# Reading a nanobody interface on a Rothia transcriptional regulator

The target is a helix-turn-helix transcriptional regulator from Rothia, or possibly one domain of it. The site is mostly helical, a mixture of charged and nonpolar side chains with some neighbouring loop residues. The binder is a nanobody, whose three variable loops, CDR1 to CDR3, rise from a conserved framework.

Target sequence: MPRKGTGKANRFSELLNEEIKVLMTRQSQTLVSMEEQTGISRNRLSKSVYNSESPLNTNELDQLCKALGAKPSEVVRRAERALQYESFALAAYRSDEPKGADEIFE

Starting nanobody: QVQLQESGGGLVQAGGSLRLSCAASGSTSSIVVMGWYRQAPGKEREFVAGITSGGITDYADSVKGRFTISRDNDTVYLQMNSLKPEDTAVYYCAALTRNRAVPGGLEQYWGQGTQVTVSS

A model of the two together, with the target as the first chain:
Amino acid sequence: MPRKGTGKANRFSELLNEEIKVLMTRQSQTLVSMEEQTGISRNRLSKSVYNSESPLNTNELDQLCKALGAKPSEVVRRAERALQYESFALAAYRSDEPKGADEIFE
Amino acid sequence: QVQLQESGGGLVQAGGSLRLSCAASGSTSSIVVMGWYRQAPGKEREFVAGITSGGITDYADSVKGRFTISRDNDTVYLQMNSLKPEDTAVYYCAALTRNRAVPGGLEQYWGQGTQVTVSS
Repeated sequence: MPRKGTGKANRFSELLNEEIKVLMTRQSQTLVSMEEQTGISRNRLSKSVYNSESPLNTNELDQLCKALGAKPSEVVRRAERALQYESFALAAYRSDEPKGADEIFE
Repeated sequence: QVQLQESGGGLVQAGGSLRLSCAASGSTSSIVVMGWYRQAPGKEREFVAGITSGGITDYADSVKGRFTISRDNDTVYLQMNSLKPEDTAVYYCAALTRNRAVPGGLEQYWGQGTQVTVSS
């Protein structure tokens, strides 16, 4: 049961929200059209999918995926891959020797 | 193309604090990581702290608990507390950007460096 002030979306949830936003964009879906198909209010969709102020819950993810013709498993996998790339970049940053200090960078 | 402008370096007594800033400009949407390296006289340059576009942070063990990296849009800050003489170094802002020409590729950009001197 959610408590008052559920809190902001963590990075994984932000990436999950972004995957849904990508699907909506590819299908030219608007907040109005998604509200009509899912029953999720435009304000809620704006705060989650577009602005990542809060995470989608599992019921909302299911409803959105059905409306978009997507499998929740594939949406989650894509979010996981995006998170892995971000983590890879941070690890590369940490482990990279500053080759640029010995070379001129543009 | 990404340009990085550092500020905030200077001279401070041991135990003191400084805050470094790094403002990014240009194609900043491609930045995946920003952060700081440092190089002390006679030593190899070393990683200090990094922050991803999503806010994930990492720190060198030598600065954990004393330094805090943060970001506000395209500006990254390094709050340095409880400074020690061994923190004396030139601090370089650096950014990794996604290179779209190579799958998974990363491209690195550097600032000019700012001197931090911690006197005993």

Residues are numbered sequentially along each chain, not by an antibody scheme. All structures and changes in binding here are computed, and none is measured. Every substitution is in the nanobody, and each variant is built on and compared with the best design so far.

## Tyr109 to Val

What happens when Tyr109, in CDR3, shrinks to Val?

Prediction: The modelled interface is essentially unchanged. Neither side chain makes steady contact with the target, so the ring appears to contribute little there. The starting design stays in place.

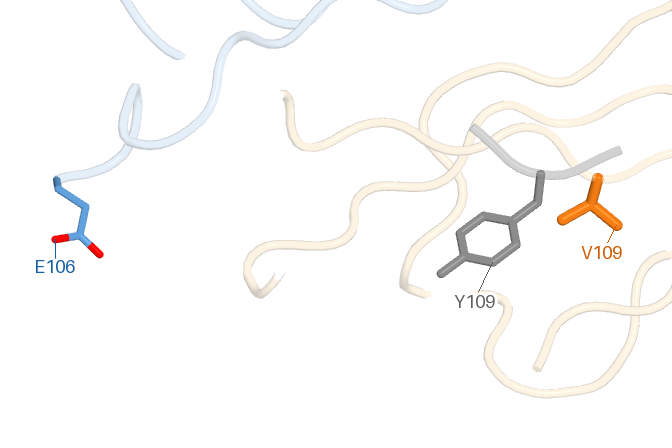
Tyr109 to Val near target Glu106, with the old side chain gray, the new one orange and target residues blue. In every panel, a dashed line is a polar contact in that particular model; the text follows the consensus of the predictions, so the two can differ.

## Leu106 to Tyr

How does the design respond if CDR3's Leu106 becomes Tyr?

Prediction: The modelled interface deteriorates. Leu106 rests against target Phe88, but with Tyr the nanobody cannot be placed with confidence. The larger, stiffer side chain may fit poorly, though there are no reliable new contacts to confirm this. Leu stays.

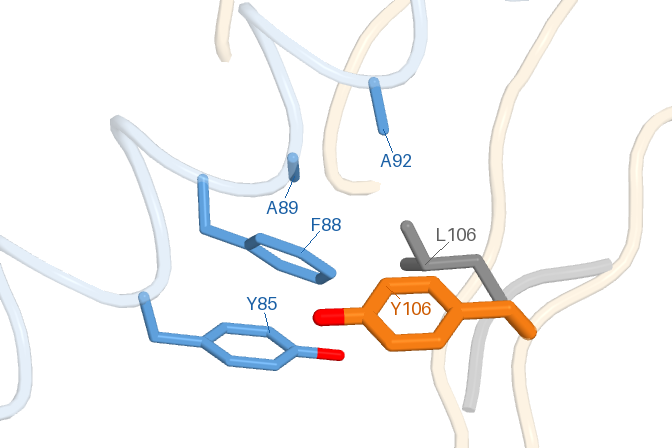
Leu106 to Tyr, overlaid on the earlier pose, with target Tyr85, Phe88, Ala89 and Ala92.

## Arg98 to Trp

What follows from changing Arg98 to Trp in CDR3?

Prediction: This variant's modelled interface deteriorates. Trp keeps the contact that Arg makes with target Tyr85 and also reaches Phe105. Elsewhere, nanobody Arg100 gains a salt bridge, a pairing of opposite charges, with target Glu19, while nanobody Val32 leaves target Ala89. These contacts do not explain the decline, and the substitution is dropped.

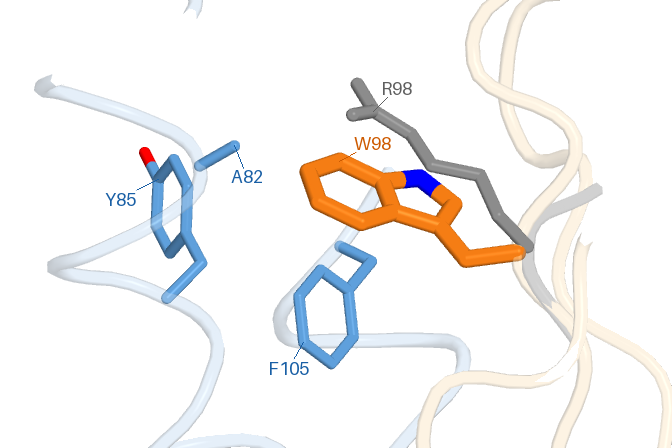
Arg98 to Trp, with the old binder overlaid on the new pose, beside target Ala82, Tyr85 and Phe105.

## Gly35 to Phe

What does replacing Gly35 with Phe do in CDR1?

Prediction: The modelled interface improves. Gly35 has no side chain and offers target Tyr93 a backbone hydrogen bond. Phe instead packs against that tyrosine, plausibly filling open space with a nonpolar ring.

The pose also shifts. Nanobody Val32 moves from target Tyr85 and Ala89 to Glu86, and nanobody Val33 leaves Tyr93. The nanobody's Ser53 now meets target Arg11, and its Arg100 forms a salt bridge with target Glu18. The gain may owe as much to this rearrangement as to the ring itself. Phe35 is carried forward.

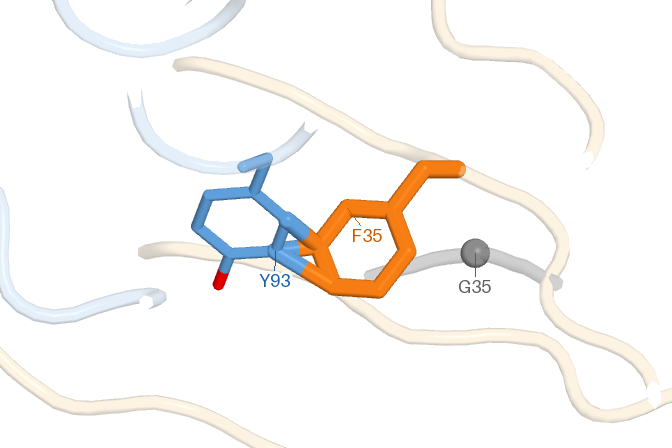
Gly35 to Phe beside target Tyr93.

## Ser29 to Thr and Ile31 to Phe

How does CDR1 take Ser29 to Thr together with Ile31 to Phe?

Prediction: A large deterioration appears in the modelled interface. Ser29 has no lasting target contact and Ile31 only grazes target Arg11, yet the variant has no dependable pose. The added bulk might disturb the loop, but the contacts offer no explanation and cannot single out either substitution. Neither is kept.

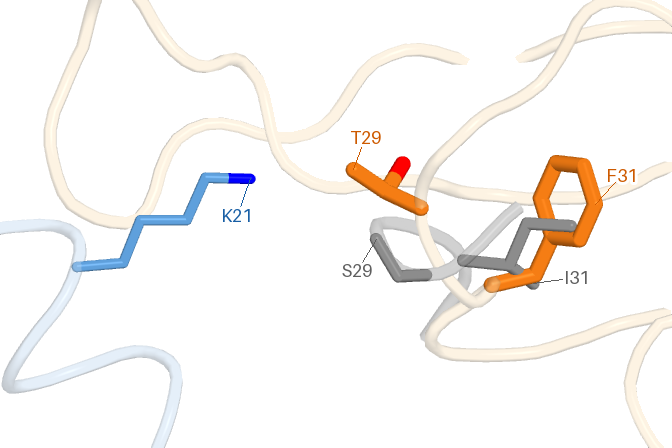
Ser29 to Thr and Ile31 to Phe, overlaid on the earlier pose, with target Lys21.

## Arg100 to Tyr and Gln108 to Tyr

What if CDR3 receives both Arg100 to Tyr and Gln108 to Tyr?

Prediction: The modelled interface deteriorates sharply. Arg100 forms salt bridges with target Glu18 and Glu19, packs against Glu18 and Ala82, and makes a backbone hydrogen bond to Arg26. Tyr100 hydrogen-bonds to Glu18 and touches it and Val22, but carries no charge to pair with the glutamates.

Tyr108 keeps Gln's contact with target Tyr93 and adds Pro98, while nanobody Arg98 loses target Tyr85. The missing charge is a likely cause, although this pair cannot isolate it. Both substitutions are discarded.

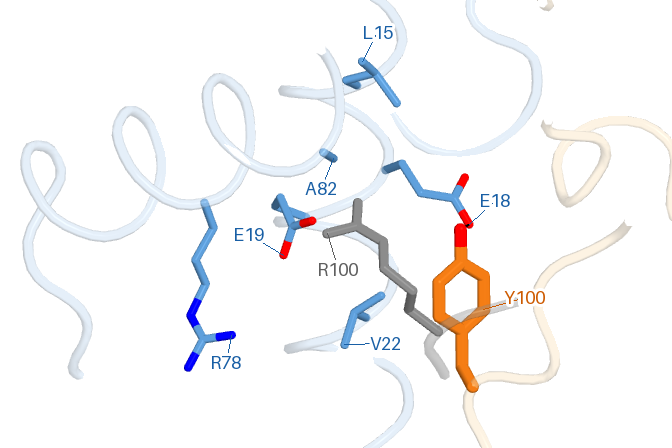
Arg100 to Tyr among target Leu15, Glu18, Glu19, Val22, Arg78 and Ala82.

## Arg100 to Ser

How does Arg100 to Ser fare on its own?

Prediction: The modelled interface deteriorates greatly. No reliable pose emerges once the salt bridges to target Glu18 and Glu19 are removed. Ser is short and Tyr is large, but both are neutral, which suggests that this acidic patch needs Arg's combination of reach and positive charge. Arg100 remains.

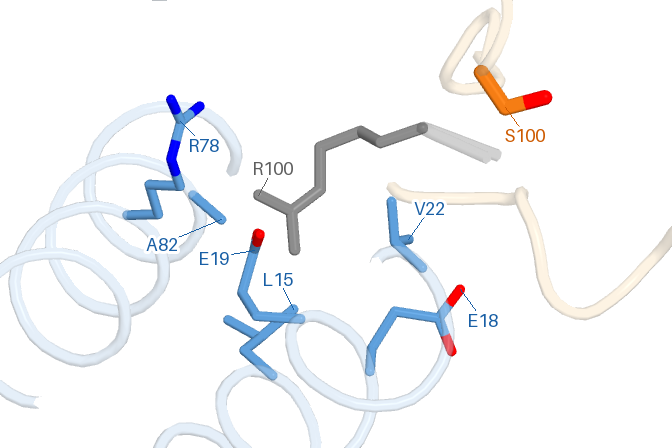
Arg100 to Ser with target Leu15, Glu18, Glu19, Val22, Arg78 and Ala82.

## Ser53 to Glu and Ala101 to Thr

What comes of pairing Ser53 to Glu in CDR2 with Ala101 to Thr in CDR3?

Prediction: The pair makes the modelled interface deteriorate severely. Ser53 lies against target Arg11 and Ala101 against target Val22 and Thr25, whereas the variant's placement is uncertain. Glu might seem a natural partner for Arg11, but target Glu86 is also nearby and could repel it. Thr could contribute to the loss too, and neither substitution is retained.

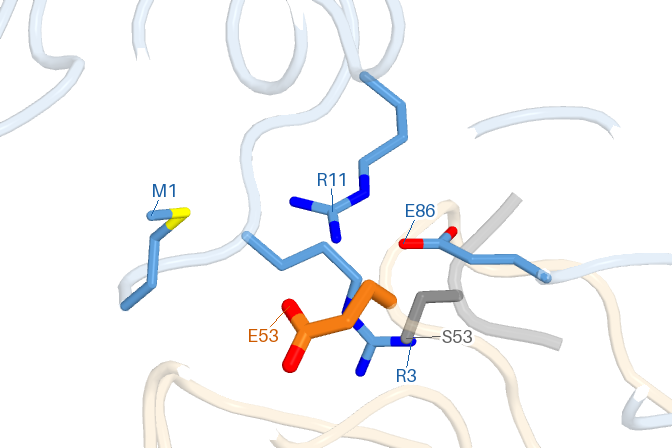
Ser53 to Glu with target Met1, Arg3, Arg11 and Glu86.

## Tyr59 to Phe and Leu106 to Asn

What is the effect of Tyr59 to Phe in CDR2 alongside Leu106 to Asn in CDR3?

Prediction: Together they improve the modelled interface. In the shifted pose, Leu106 only brushes target Tyr85. Asn106 settles against target Asp102, where a polar amide may be more at home.

Tyr59's backbone hydrogen bond to target Arg94 gives way to a faint contact from Phe. Nanobody Phe47 gains packing with target Leu90, and nanobody Val33 loses target Ala89. The credit cannot be divided between the substitutions, and both join the best design so far.

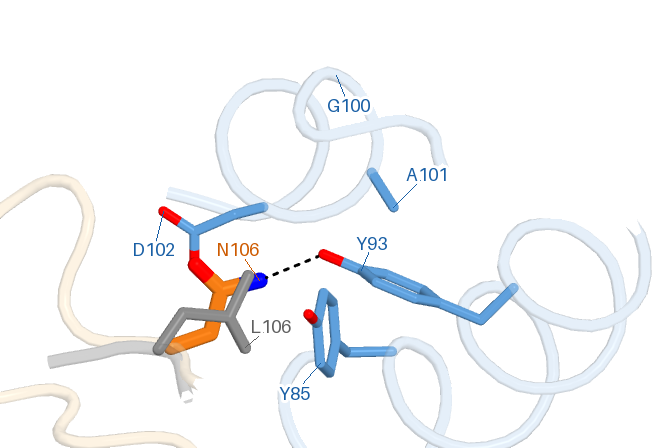
Leu106 to Asn with target Tyr85, Tyr93, Gly100, Ala101 and Asp102.

## Ser53 to Glu and Asp58 to Gln

What happens in CDR2 when Ser53 to Glu is combined with Asp58 to Gln?

Prediction: The modelled interface deteriorates steeply. Ser53 touches target Arg11, and Asp58 packs against target Leu90 while forming a salt bridge with Arg94. The variant yields no trustworthy pose. Neutral Gln cannot supply that charge pairing, but Glu53 may be responsible as well. The pair is set aside.

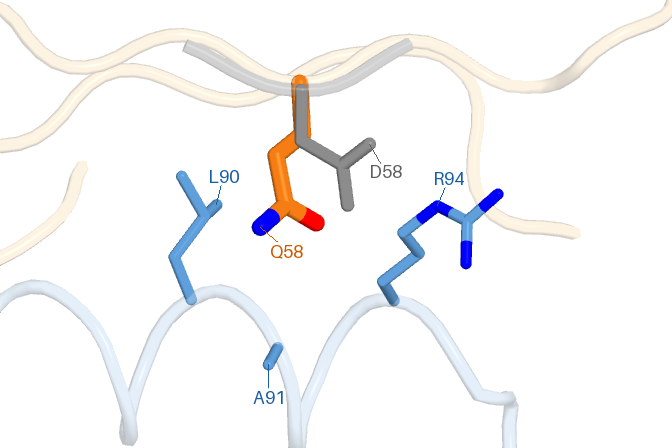
Asp58 to Gln beside target Leu90, Ala91 and Arg94.

## Ala101 to Ile and Asn106 to Val

How do Ala101 to Ile and Asn106 to Val affect CDR3?

Prediction: The modelled interface holds about level. Ile101 keeps Ala's packing with target Val22 and Thr25 but lacks its backbone hydrogen bond to Arg26. Val106 touches target Asp102 as Asn does, and nanobody Phe47 loses target Leu90. Unless opposing effects cancel, position 101 tolerates some branching and position 106 need not be polar. Ala and Asn stay.

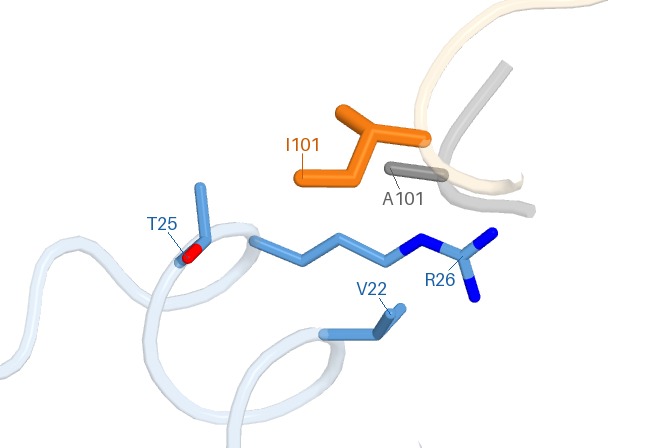
Ala101 to Ile with target Val22, Thr25 and Arg26.

## Phe35 to Gln

What does exchanging CDR1's Phe35 for Gln bring?

Prediction: The deterioration of the modelled interface is large. Phe35 now packs against both target Leu90 and Tyr93, whereas Gln scarcely reaches either. Nanobody Ala101 also loses target Thr25. Since Gly and Gln both fare worse than Phe, this spot seems to favor a broad nonpolar surface. Phe35 is kept.

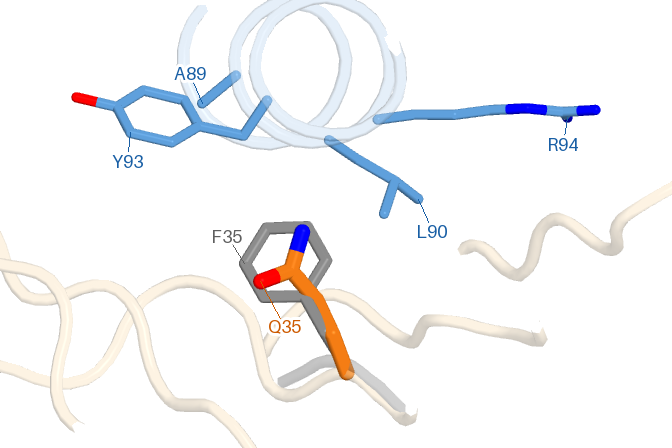
Phe35 to Gln with target Ala89, Leu90, Tyr93 and Arg94.

## Ser53 to Asn and Leu96 to Arg

What results from Ser53 to Asn in CDR2 with Leu96 to Arg in CDR3?

Prediction: The modelled interface deteriorates substantially. Arg96 keeps Leu's packing with target Tyr93, hydrogen-bonds to it and forms a salt bridge with Asp102. Nanobody Asn106 also gains a hydrogen bond to target Glu106.

However, Ser53's packing with target Arg11 dwindles to Asn's glancing contacts with Arg11 and Glu86. Nanobody Val32 and Gly54 lose target Glu86, and nanobody Phe47 loses Leu90. The new polar contacts apparently fail to offset these losses, whichever substitution causes them. Neither goes forward.

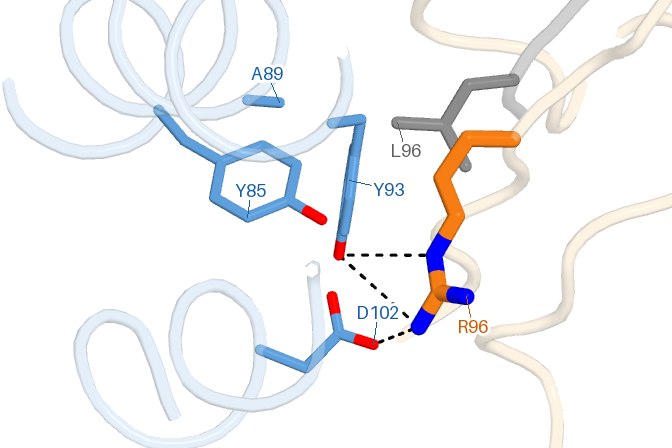
Leu96 to Arg with target Tyr85, Ala89, Tyr93 and Asp102.

## Asp58 to Phe

How does the design respond to Asp58 to Phe alone in CDR2?

Prediction: Here the modelled interface deteriorates heavily. Asp58 contacts target Leu90 and Arg94, but the Phe variant has no well-defined pose. A ring could in principle suit Leu90, yet it adds bulk and removes the charge that pairs with Arg94. The Gln variant also lacks that charge, so the salt bridge probably matters. Asp58 stays.

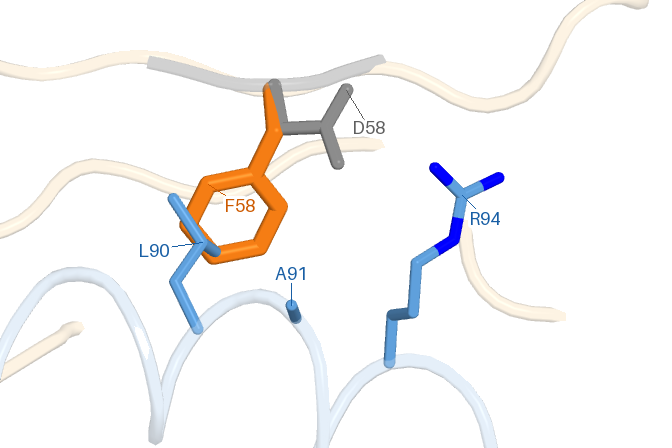
Asp58 to Phe, overlaid on the earlier pose, with target Leu90, Ala91 and Arg94.

## Gln108 to His

What changes when Gln108 becomes His in CDR3?

Prediction: The modelled interface neither improves nor deteriorates appreciably. His preserves the packing against target Tyr93 and adds a hydrogen bond to it. A new hydrogen bond can be worth little when it merely replaces one made with water. Gln108 is retained.

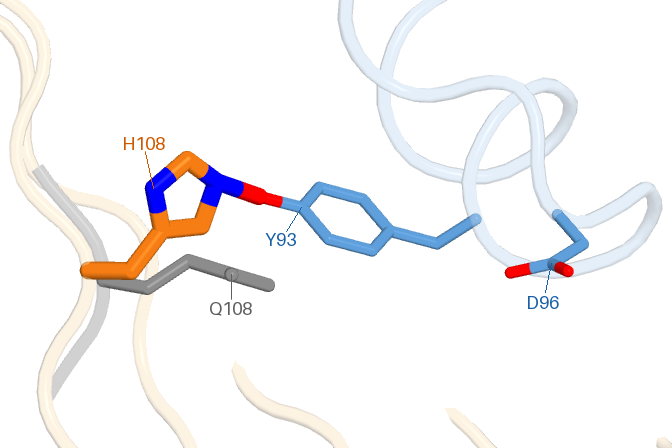
Gln108 to His beside target Tyr93 and Asp96.

## Ser53 to Glu and Ala101 to Trp

What does Ser53 to Glu in CDR2 do in company with Ala101 to Trp in CDR3?

Prediction: The modelled interface deteriorates by a wide margin. Ser53 contacts target Arg11, and Ala101 contacts target Val22, Thr25 and Arg26, but the variant cannot be positioned reliably. Trp may be too large for this spot. Glu53 is also suspect, since every variant carrying it fares badly, though it is never tested alone. Both are left out.

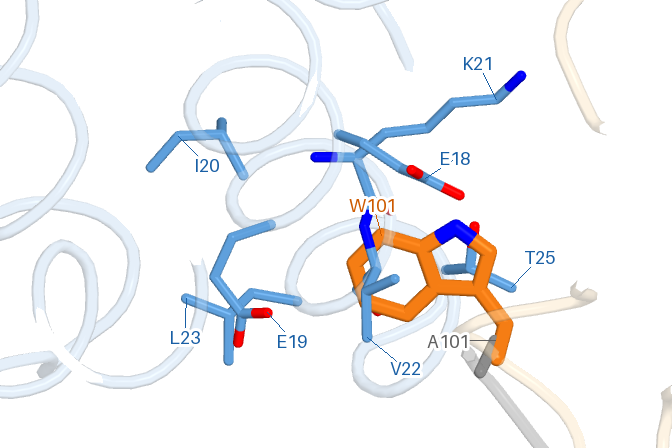
Ala101 to Trp, overlaid on the earlier pose, with target Glu18, Glu19, Ile20, Lys21, Val22, Leu23 and Thr25.

## The overall best design

The best design carries Gly35 to Phe, Tyr59 to Phe and Leu106 to Asn. Its modelled interface improves greatly on the start, and the predicted complex is moderately confident.

Final nanobody: QVQLQESGGGLVQAGGSLRLSCAASGSTSSIVVMFWYRQAPGKEREFVAGITSGGITDFADSVKGRFTISRDNDTVYLQMNSLKPEDTAVYYCAALTRNRAVPGGNEQYWGQGTQVTVSS

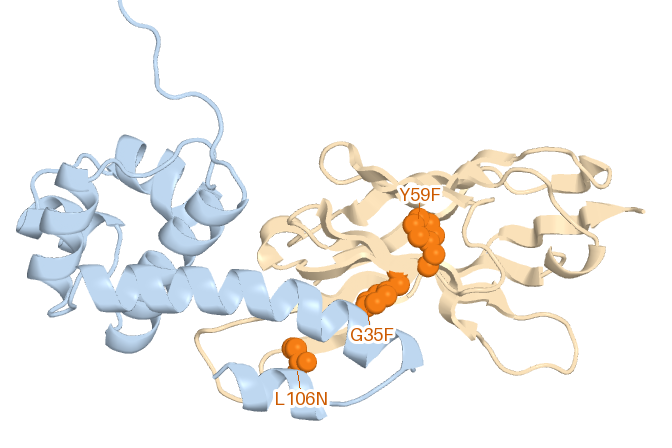
The final complex, with the target pale blue, the binder pale orange and the side chains that differ from the start shown as orange spheres.

## What this target wants from a binder

The predictions favor nonpolar packing over target Leu90 and Tyr93. Nanobody Phe35 touches both, supported by Val33 and Phe47 on Leu90 and by Leu96 and Gln108 on Tyr93. They also favor complementary charges on either side: a long, positive Arg100 for target Glu18 and Glu19, and a short, negative Asp58 for target Arg94.

Small Ser53 appears the safest choice beside target Arg11, and Ala101 suffices against target Val22 and Thr25. Phe59 and Asn106 are favored as a pair, while the nanobody's positions 108 and 109 allow some variation.

The predictions argue against giving up the ring at nanobody position 35 or the charges at 58 and 100, and against Trp98 or Tyr106, each tested in the starting design. Larger residues at 53 and the paired changes at 29 and 31 also call for caution. Added contacts do not guarantee stronger predicted binding, especially when existing ones are lost in exchange.